Designing a minibinder against Acidianus D-fructose 1,6-bisphosphatase

The target is D-fructose 1,6-bisphosphatase from Acidianus.

Target sequence: MLDFLNKVGEEASKYLFEIHDKKGIDEILGYHQGDTTRKADKLSEDYIFDLLSHSGYSFSFISEESEPKIKENSEYIAVIDPLDGSTNYITGIPWSSVSIAVFKKNNERKEYEQYAGVVAEVFGKNIYSYDHTGSYINKKKIERKNPINNIVLPYYNKTQLDIVGKIFSKLTNFKIRNLGSSSLDMILVCTGRAYLYFDIREKLRNVDIAASSGFCRELGIEPIDLRGNKIKISLKEVSVVPEVIVTSDEKFLKSIND

Starting binder sequence: GREERRLRARRLASIVEVRILAAKDFYAQNGDDDQAERLEKLLRFAKRARRRIARYERSDDDDDDEEDDIIEDLEKLLRLLEKMREKLEKKRR

Structure prediction before any mutation:
């Protein structure tokens, strides 16, 4: 599964890069899941479906730009964001990705479990992937790293300033970045290149974070909500994930709940 | 036209490659090292076919017949991969 997903991620991200400057790539095709669907999003999604459907793996699909494509008794479910950071992509800000998380059916428990996934940079060349053996950058296994800085990647509404103020009060000498791709922001934290990611706006969806969550978990970094509960990824439809917090500093997370 | 044919050929080559990778994973998980090795050889063939397509995309060559031969080889390989999958499914019944 890992080599297959690395190849799918590579193909989809290269395709998006090759077409990013084509005339009409920003064309609005419609509105779906509370957001606009652009030509780029749909072209990426169609290509990913084509690669996955011709693989020989038995997939059901949950994808941002389409209704769920559920097959009864499929061995796998793919949770897909065909273009994370689509506004960045259209405007030429080089922070966008393809995100695919695969869950495998456990026939004994009759439930789907985290299995493998990929996050592929559209403008960069890095491909992040995971399975039960660990997490990988460009097919090279990585180990969990301590953060090299105090970069914070915060997303919140103006009505949440009390919660945000509590979070910031527990930090010393930090820097804020707002980069615009949830999947790549989470990857930054889990590779030790940023300290803290949080999005508490109640606007993220399962497709945005499913693969990056899996990548982080295989490094021993658990995405949580504000109450310290593990994030559950819905496998039925595109759905809201109200709160996501990612950091390798478990002591910091406990301090927020106090 | 010619550009459309080349895009189709490139997409077909990518489909063949991802299908070989999925089949190789399946046979390796089931301990069938002989079939996994056979699939590794087919993967090298598919990568060579992709490289040939990339050369024709950059070339002003007049020979559509060479592109058609690559497409035919890739389609034959897809049929082989399907037969291998069907044979395996019959064994599991």

All structures and effects described here come from computation, and none has been measured in an experiment.

1. The candidate changes the binder's Glu17 to Lys and Asp25 to Leu, and is predicted to bind far more weakly than the starting design, which remains the template. In the template, Glu17 forms a salt bridge with target Lys7, while Asp25, further along helix 1, hydrogen-bonds to target Tyr57 and the backbone of Met1. Lysine would bring like charges together, and leucine's side chain cannot hydrogen-bond. The candidate cannot be placed reliably on the target, and either mutation could be responsible.

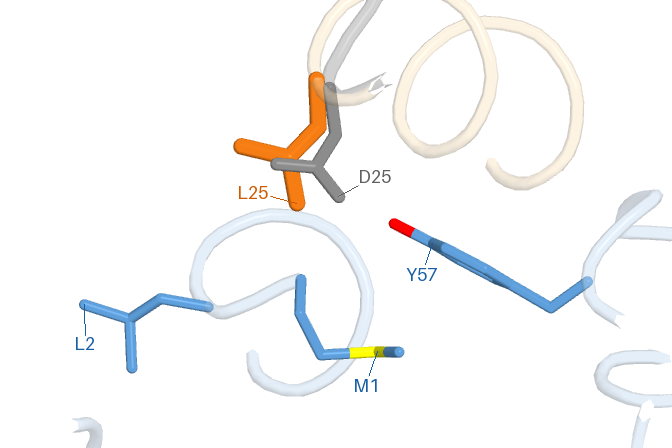
Asp25 to Leu, overlaid on the template's pose near target Met1, Leu2 and Tyr57, with the old side chain gray, the new one orange and target residues blue. In every panel, a dashed line is a polar contact in that particular model; only those that persist from model to model count as bonds in the text.

2. With Ala22 to Met, the modelled interaction gets much weaker, and the template stays. The binder's Ala22 sits in helix 1 against target Phe4, Ser55 and Tyr57. The methionine candidate has no dependable binding position, which suggests that this spot fits a methyl group and has no room for a long side chain.

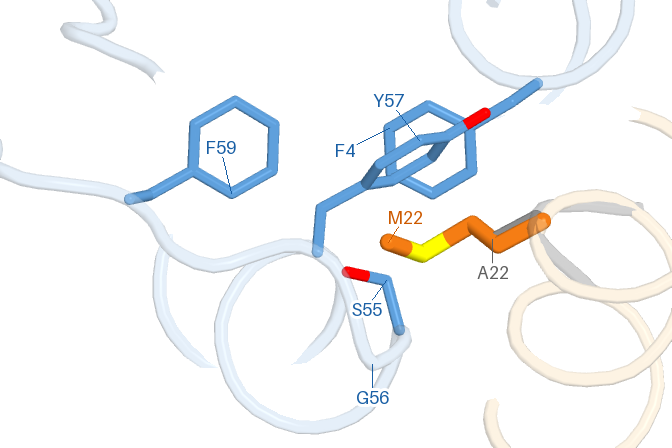
Ala22 to Met, overlaid on the template's pose, with target Phe4, Ser55, Gly56, Tyr57 and Phe59.

3. Arg50 to Ala gives a candidate that is predicted to bind more tightly, and it becomes the template. From helix 2, the binder's Arg50 forms a salt bridge with target Glu11 but also lies near the positive Lys7. Alanine makes no lasting contact, so relief of that repulsion may outweigh the lost bridge. Elsewhere, binder Arg85 comes to rest against target Gly56, and binder Lys47 approaches the like-charged target Lys139.

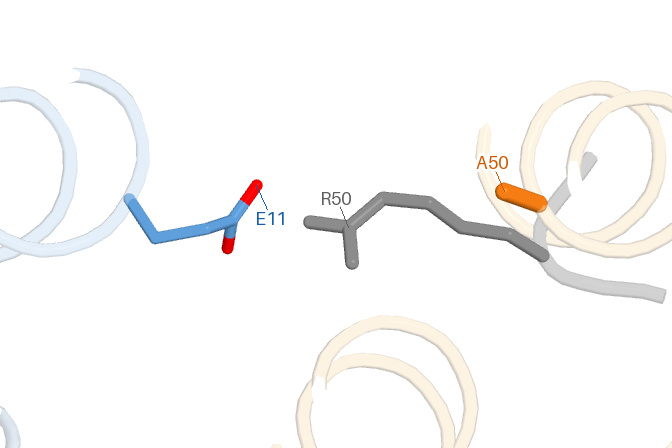
Arg50 to Ala, shown with target Glu11.

4. Changing Arg10 to Gln leaves the modelled interaction about the same, and the mutation is not carried forward. The binder's Arg10, early in helix 1, pairs with target Glu18, whereas glutamine finds no regular partner. That salt bridge appears to contribute little in this template, as is common for charge pairs exposed to water.

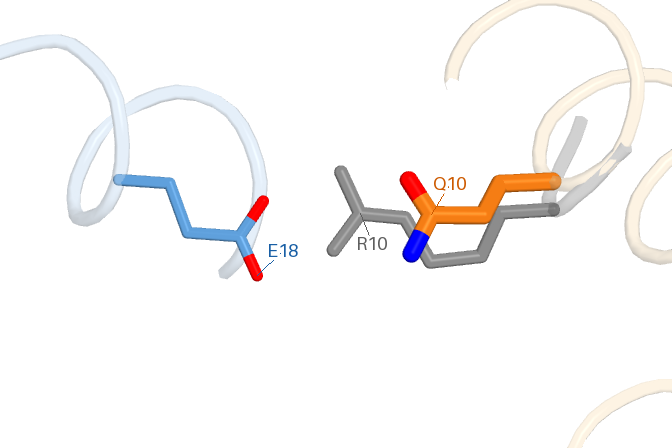
Arg10 to Gln, shown with target Glu18.

5. When Asp25 is changed to Glu, the modelled interaction gets weaker, so the template keeps aspartate. Both binder side chains hydrogen-bond to target Tyr57 and the Met1 backbone, but aspartate also lies snugly against Tyr57, while glutamate leans on Met1. Binder Lys47 also leaves the vicinity of target Lys139. With charge and hydrogen bonds preserved, the likely cost is a poorer fit of the longer side chain.

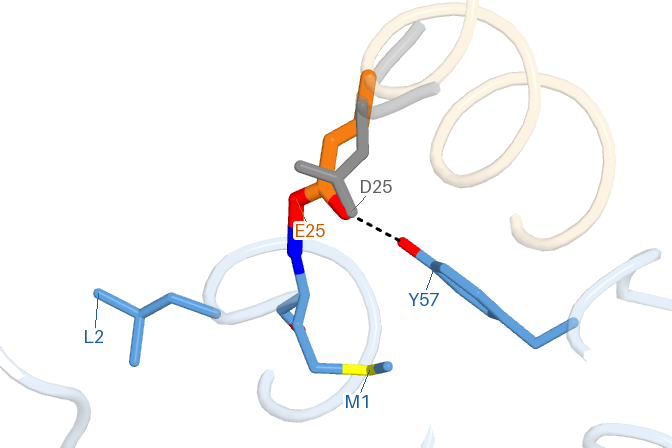
Asp25 to Glu, shown with target Met1, Leu2 and Tyr57.

6. The Arg10 to Phe candidate is predicted to bind more weakly and is set aside. Phenylalanine gives up the salt bridge to target Glu18 and gains nothing in return. Glutamine loses the same bridge without penalty, so the contacts alone do not explain the difference. A bulky nonpolar ring may simply be ill suited to this charged surface.

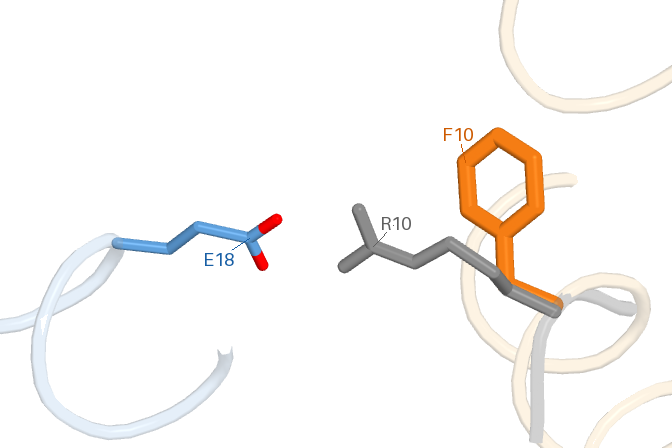
Arg10 to Phe, shown with target Glu18.

7. Glu17 to Gly makes the modelled interaction far weaker, and the template is unchanged. The binder's Glu17 both lies along target Lys7 and pairs with its charge. Glycine can do neither and tends to loosen a helix, and no convincing complex emerges. This single mutation shows that the position matters, although it does not separate the loss of contact from the effect on helix 1.

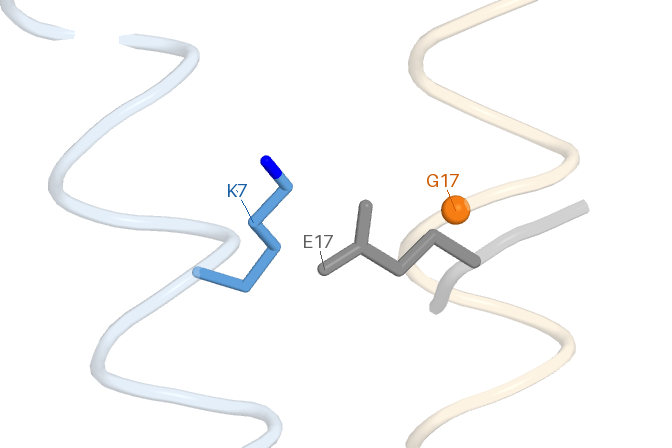
Glu17 to Gly, shown with target Lys7.

8. After Arg19 is changed to Glu, the binder is predicted to bind more weakly, so arginine stays. In the template this helix 1 residue only grazes target His54 and Ser55, while glutamate settles against His54. The closer contact does not account for the result. One possibility is that added negative charge is unwelcome near the end of the target's helix, where backbone carbonyls point outward.

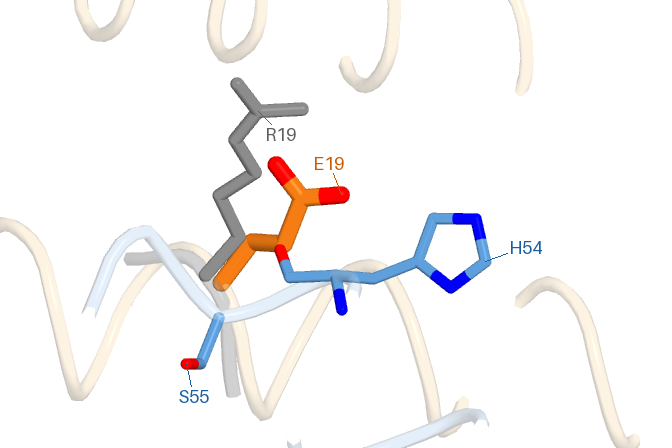
Arg19 to Glu, shown with target His54 and Ser55.

9. This candidate combines Leu21 to Arg with Ala22 to Ser. It is predicted to bind much more weakly and is dropped. The binder's Leu21 nestles among target Asp3, Phe4 and Lys7, and Ala22 meets Ser55 and Tyr57. Making both polar plausibly spoils a nonpolar patch, with arginine also bringing positive charge toward Lys7. The candidate's position on the target is uncertain, and the loss cannot be assigned to one mutation.

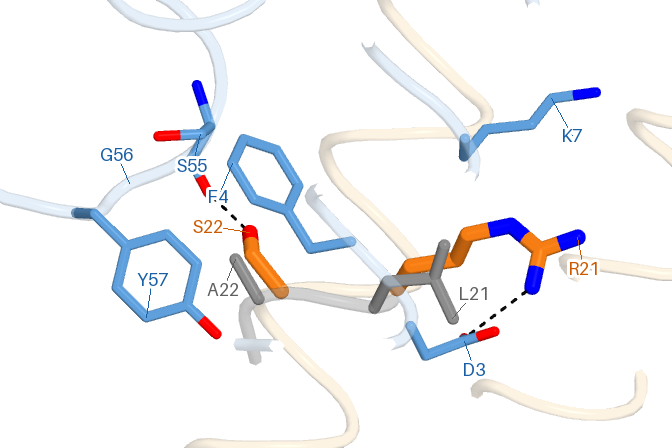
Leu21 to Arg and Ala22 to Ser, shown with target Asp3, Phe4, Lys7, Ser55, Gly56 and Tyr57.

10. With Arg11 to Thr and Glu17 to Arg together, the modelled interaction gets far weaker, and neither is kept. In the template, binder Arg11 lies against target Tyr47, which the short threonine may not reach. Arginine at 17 would replace the attraction to target Lys7 with repulsion. No trustworthy binding arrangement is found, as with the earlier candidates lacking Glu17, though threonine may share the blame.

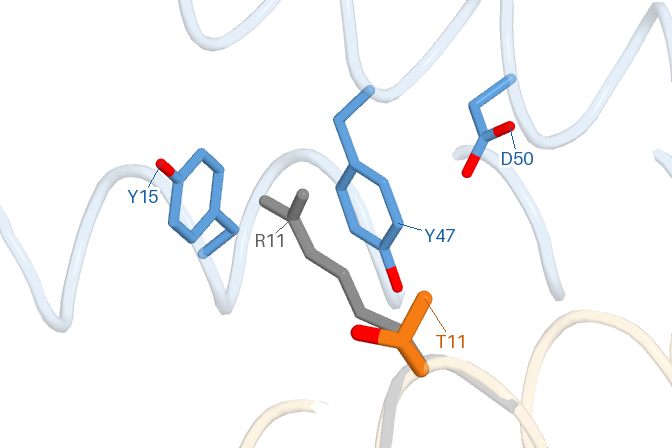
Arg11 to Thr, overlaid on the template's pose, with target Tyr15, Tyr47 and Asp50.

11. For Leu7 to Arg, the modelled interaction gets stronger, and the candidate becomes the template. Neither side chain at this helix 1 position touches the target consistently, so the effect seems indirect. Binder Arg11 trades its contact with target Tyr47 for a salt bridge with Asp50, and binder Arg92, in helix 3, gains one with target Glu75. These pairs may supply the gain, but how the mutation brings them about is unclear.

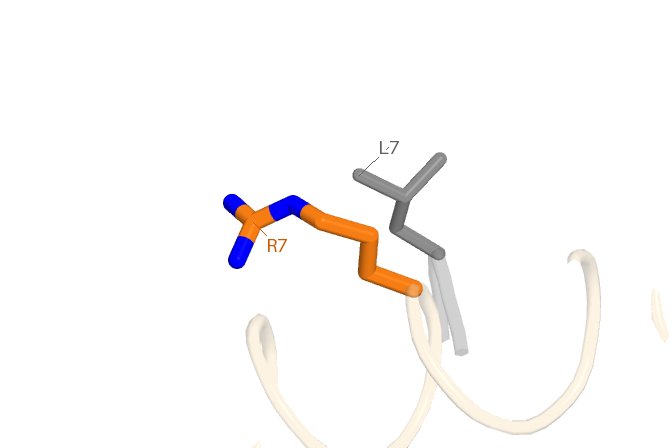
Leu7 to Arg, with no target residue close enough to be drawn.

12. The candidate with Arg11 to Pro is predicted to bind far more weakly, and the template keeps arginine. The salt bridge to target Asp50 disappears, and proline makes no persistent contact of its own. Proline also lacks the backbone hydrogen that a helix needs, so distortion of helix 1, which carries most of the interface, probably adds to the loss.

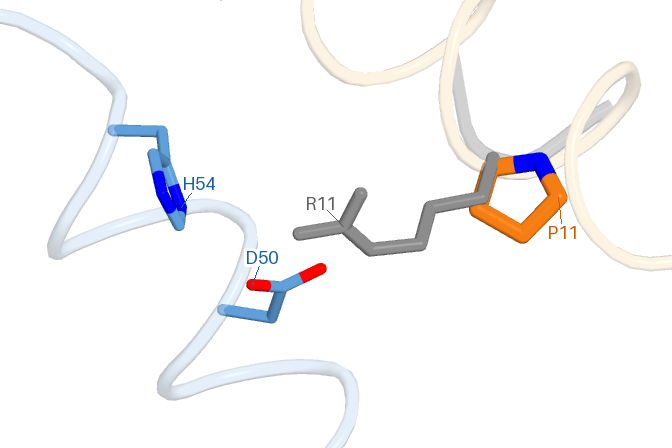
Arg11 to Pro, shown with target Asp50 and His54.

13. Ala54 to Asp leaves predicted binding essentially unchanged and is not adopted. This position in the binder's helix 2 has no sustained contact with the target as either residue. The salt bridge between binder Arg92 and target Glu75 is lost without evident cost, which argues against it being a major source of the gain in candidate 11.

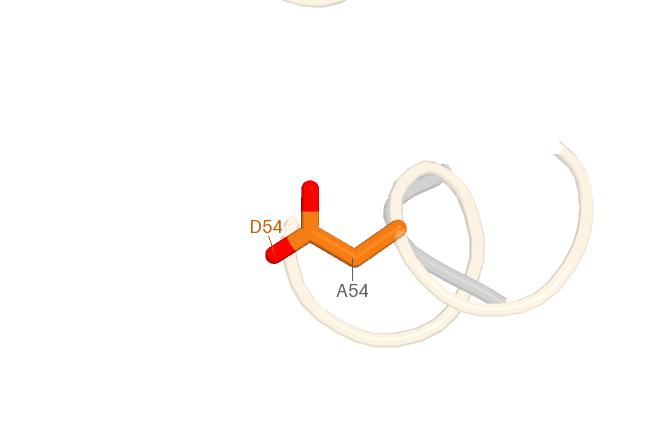
Ala54 to Asp, with no target residue near enough to appear.

14. Ala50 to Gly and Leu88 to Met together give a binder predicted to bind more tightly, and both enter the template. Binder position 50 still stays clear of the target, but Met88, in helix 3, reaches target Gly56 where leucine had no stable contact. A flexible side chain may suit the backbone that glycine leaves exposed.

Helix 1 also changes partners. Binder Glu4 pairs with target Lys22 and binder Arg10 with target Glu11, although binder Arg7 now lies near the like-charged Lys22. The binder gives up Arg11's bridge to target Asp50, Ile15's contact with target His54 and Arg19's hydrogen bond to the His54 backbone. Neither mutation is tested alone, so the credit belongs to the pair.

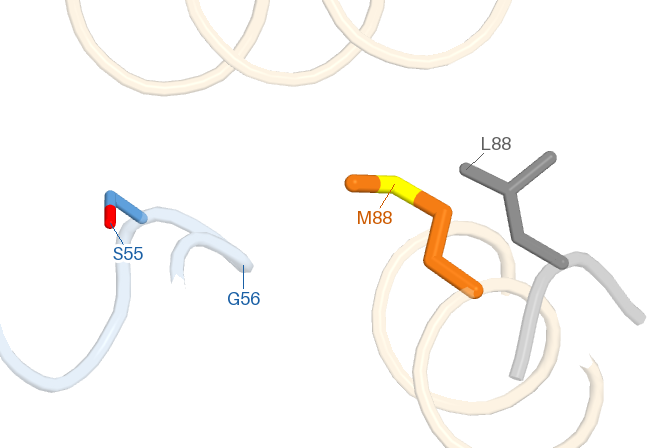
Leu88 to Met, shown with target Ser55 and Gly56.

15. Ala54 to Asp is now made in the new template, where the modelled interaction gets weaker, so alanine stays. Again neither residue holds a contact with the target. However, the salt bridges from binder Glu4 to target Lys22 and from binder Arg10 to target Glu11 vanish, and binder Arg11 moves from target Tyr15 to Tyr47. The mutation may cost more than in candidate 13 because this template has the newer charge pairs to lose.

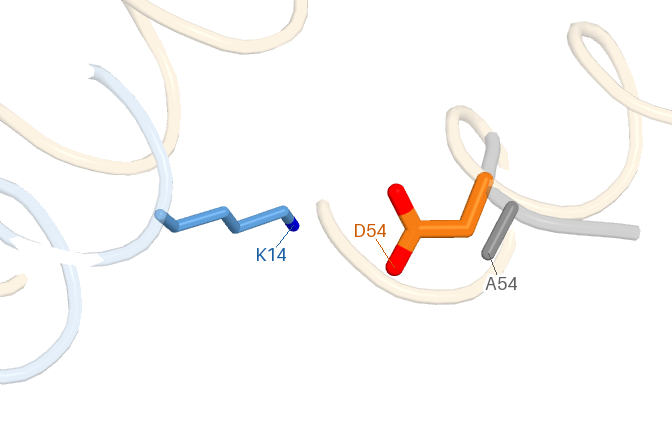
Ala54 to Asp, shown with target Lys14.

16. With Ile15 to Leu, the binder is predicted to bind more weakly, and the template stands. The isoleucine, in helix 1, brushes target Tyr47 and Leu51, while leucine brushes Leu51 and His54. Binder Arg11 regains target Tyr47, and binder Arg19 regains its hydrogen bond to the His54 backbone. However, the salt bridges from binder Glu4, Arg10 and Arg11 to target Lys22, Glu11 and Glu18, respectively, are lost. The different branching may nudge the helix away from these partners.

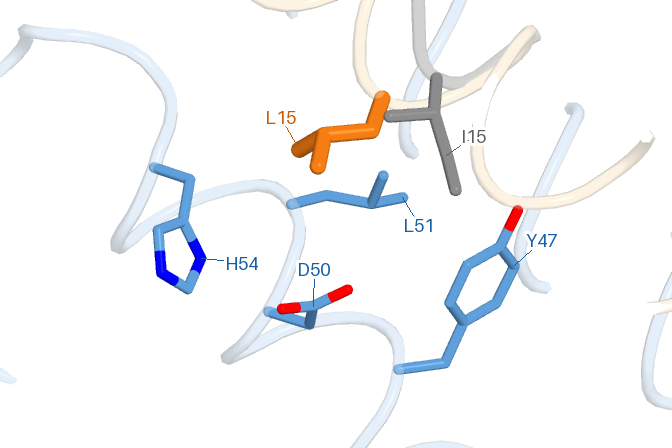
Ile15 to Leu, shown with target Tyr47, Asp50, Leu51 and His54.

The best design is candidate 14, which differs from the start by Leu7 to Arg, Arg50 to Gly and Leu88 to Met. It is predicted to bind far more tightly than the starting design, and its interface is modelled with confidence.

Final binder sequence: GREERRRRARRLASIVEVRILAAKDFYAQNGDDDQAERLEKLLRFAKRAGRRIARYERSDDDDDDEEDDIIEDLEKLLRLLEKMREKMEKKRR

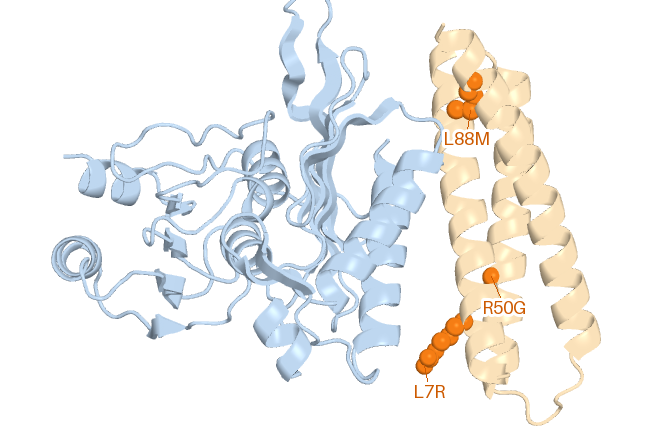
The whole final complex, with the target pale blue, the binder pale orange and side chains that differ from the start as orange spheres.

The predictions favor a binder whose helix 1 keeps an acid at 17 for target Lys7, a small side chain at 22 beside target Phe4, Ser55 and Tyr57, and aspartate rather than glutamate at 25 for target Met1 and Tyr57. Binder Val18 and Leu21 provide nonpolar cover for target Phe4, and binder Ser14 hydrogen-bonds to target Glu11, though none of them is mutated alone.

Around this core, the models favor Arg7, Ile15 and Arg19 in the binder, a small residue at 50 and, in combination with Gly50, Met88 near target Gly56. Binder Glu4, Arg10 and Arg11 complement the charges of target Lys22, Glu11 and Glu18, although Arg10 is replaceable by glutamine in an earlier template. The predictions argue against positive charge near target Lys7, bulk at binder position 22, an aromatic ring at 10, proline or glycine within helix 1, and aspartate at 54 in the final design.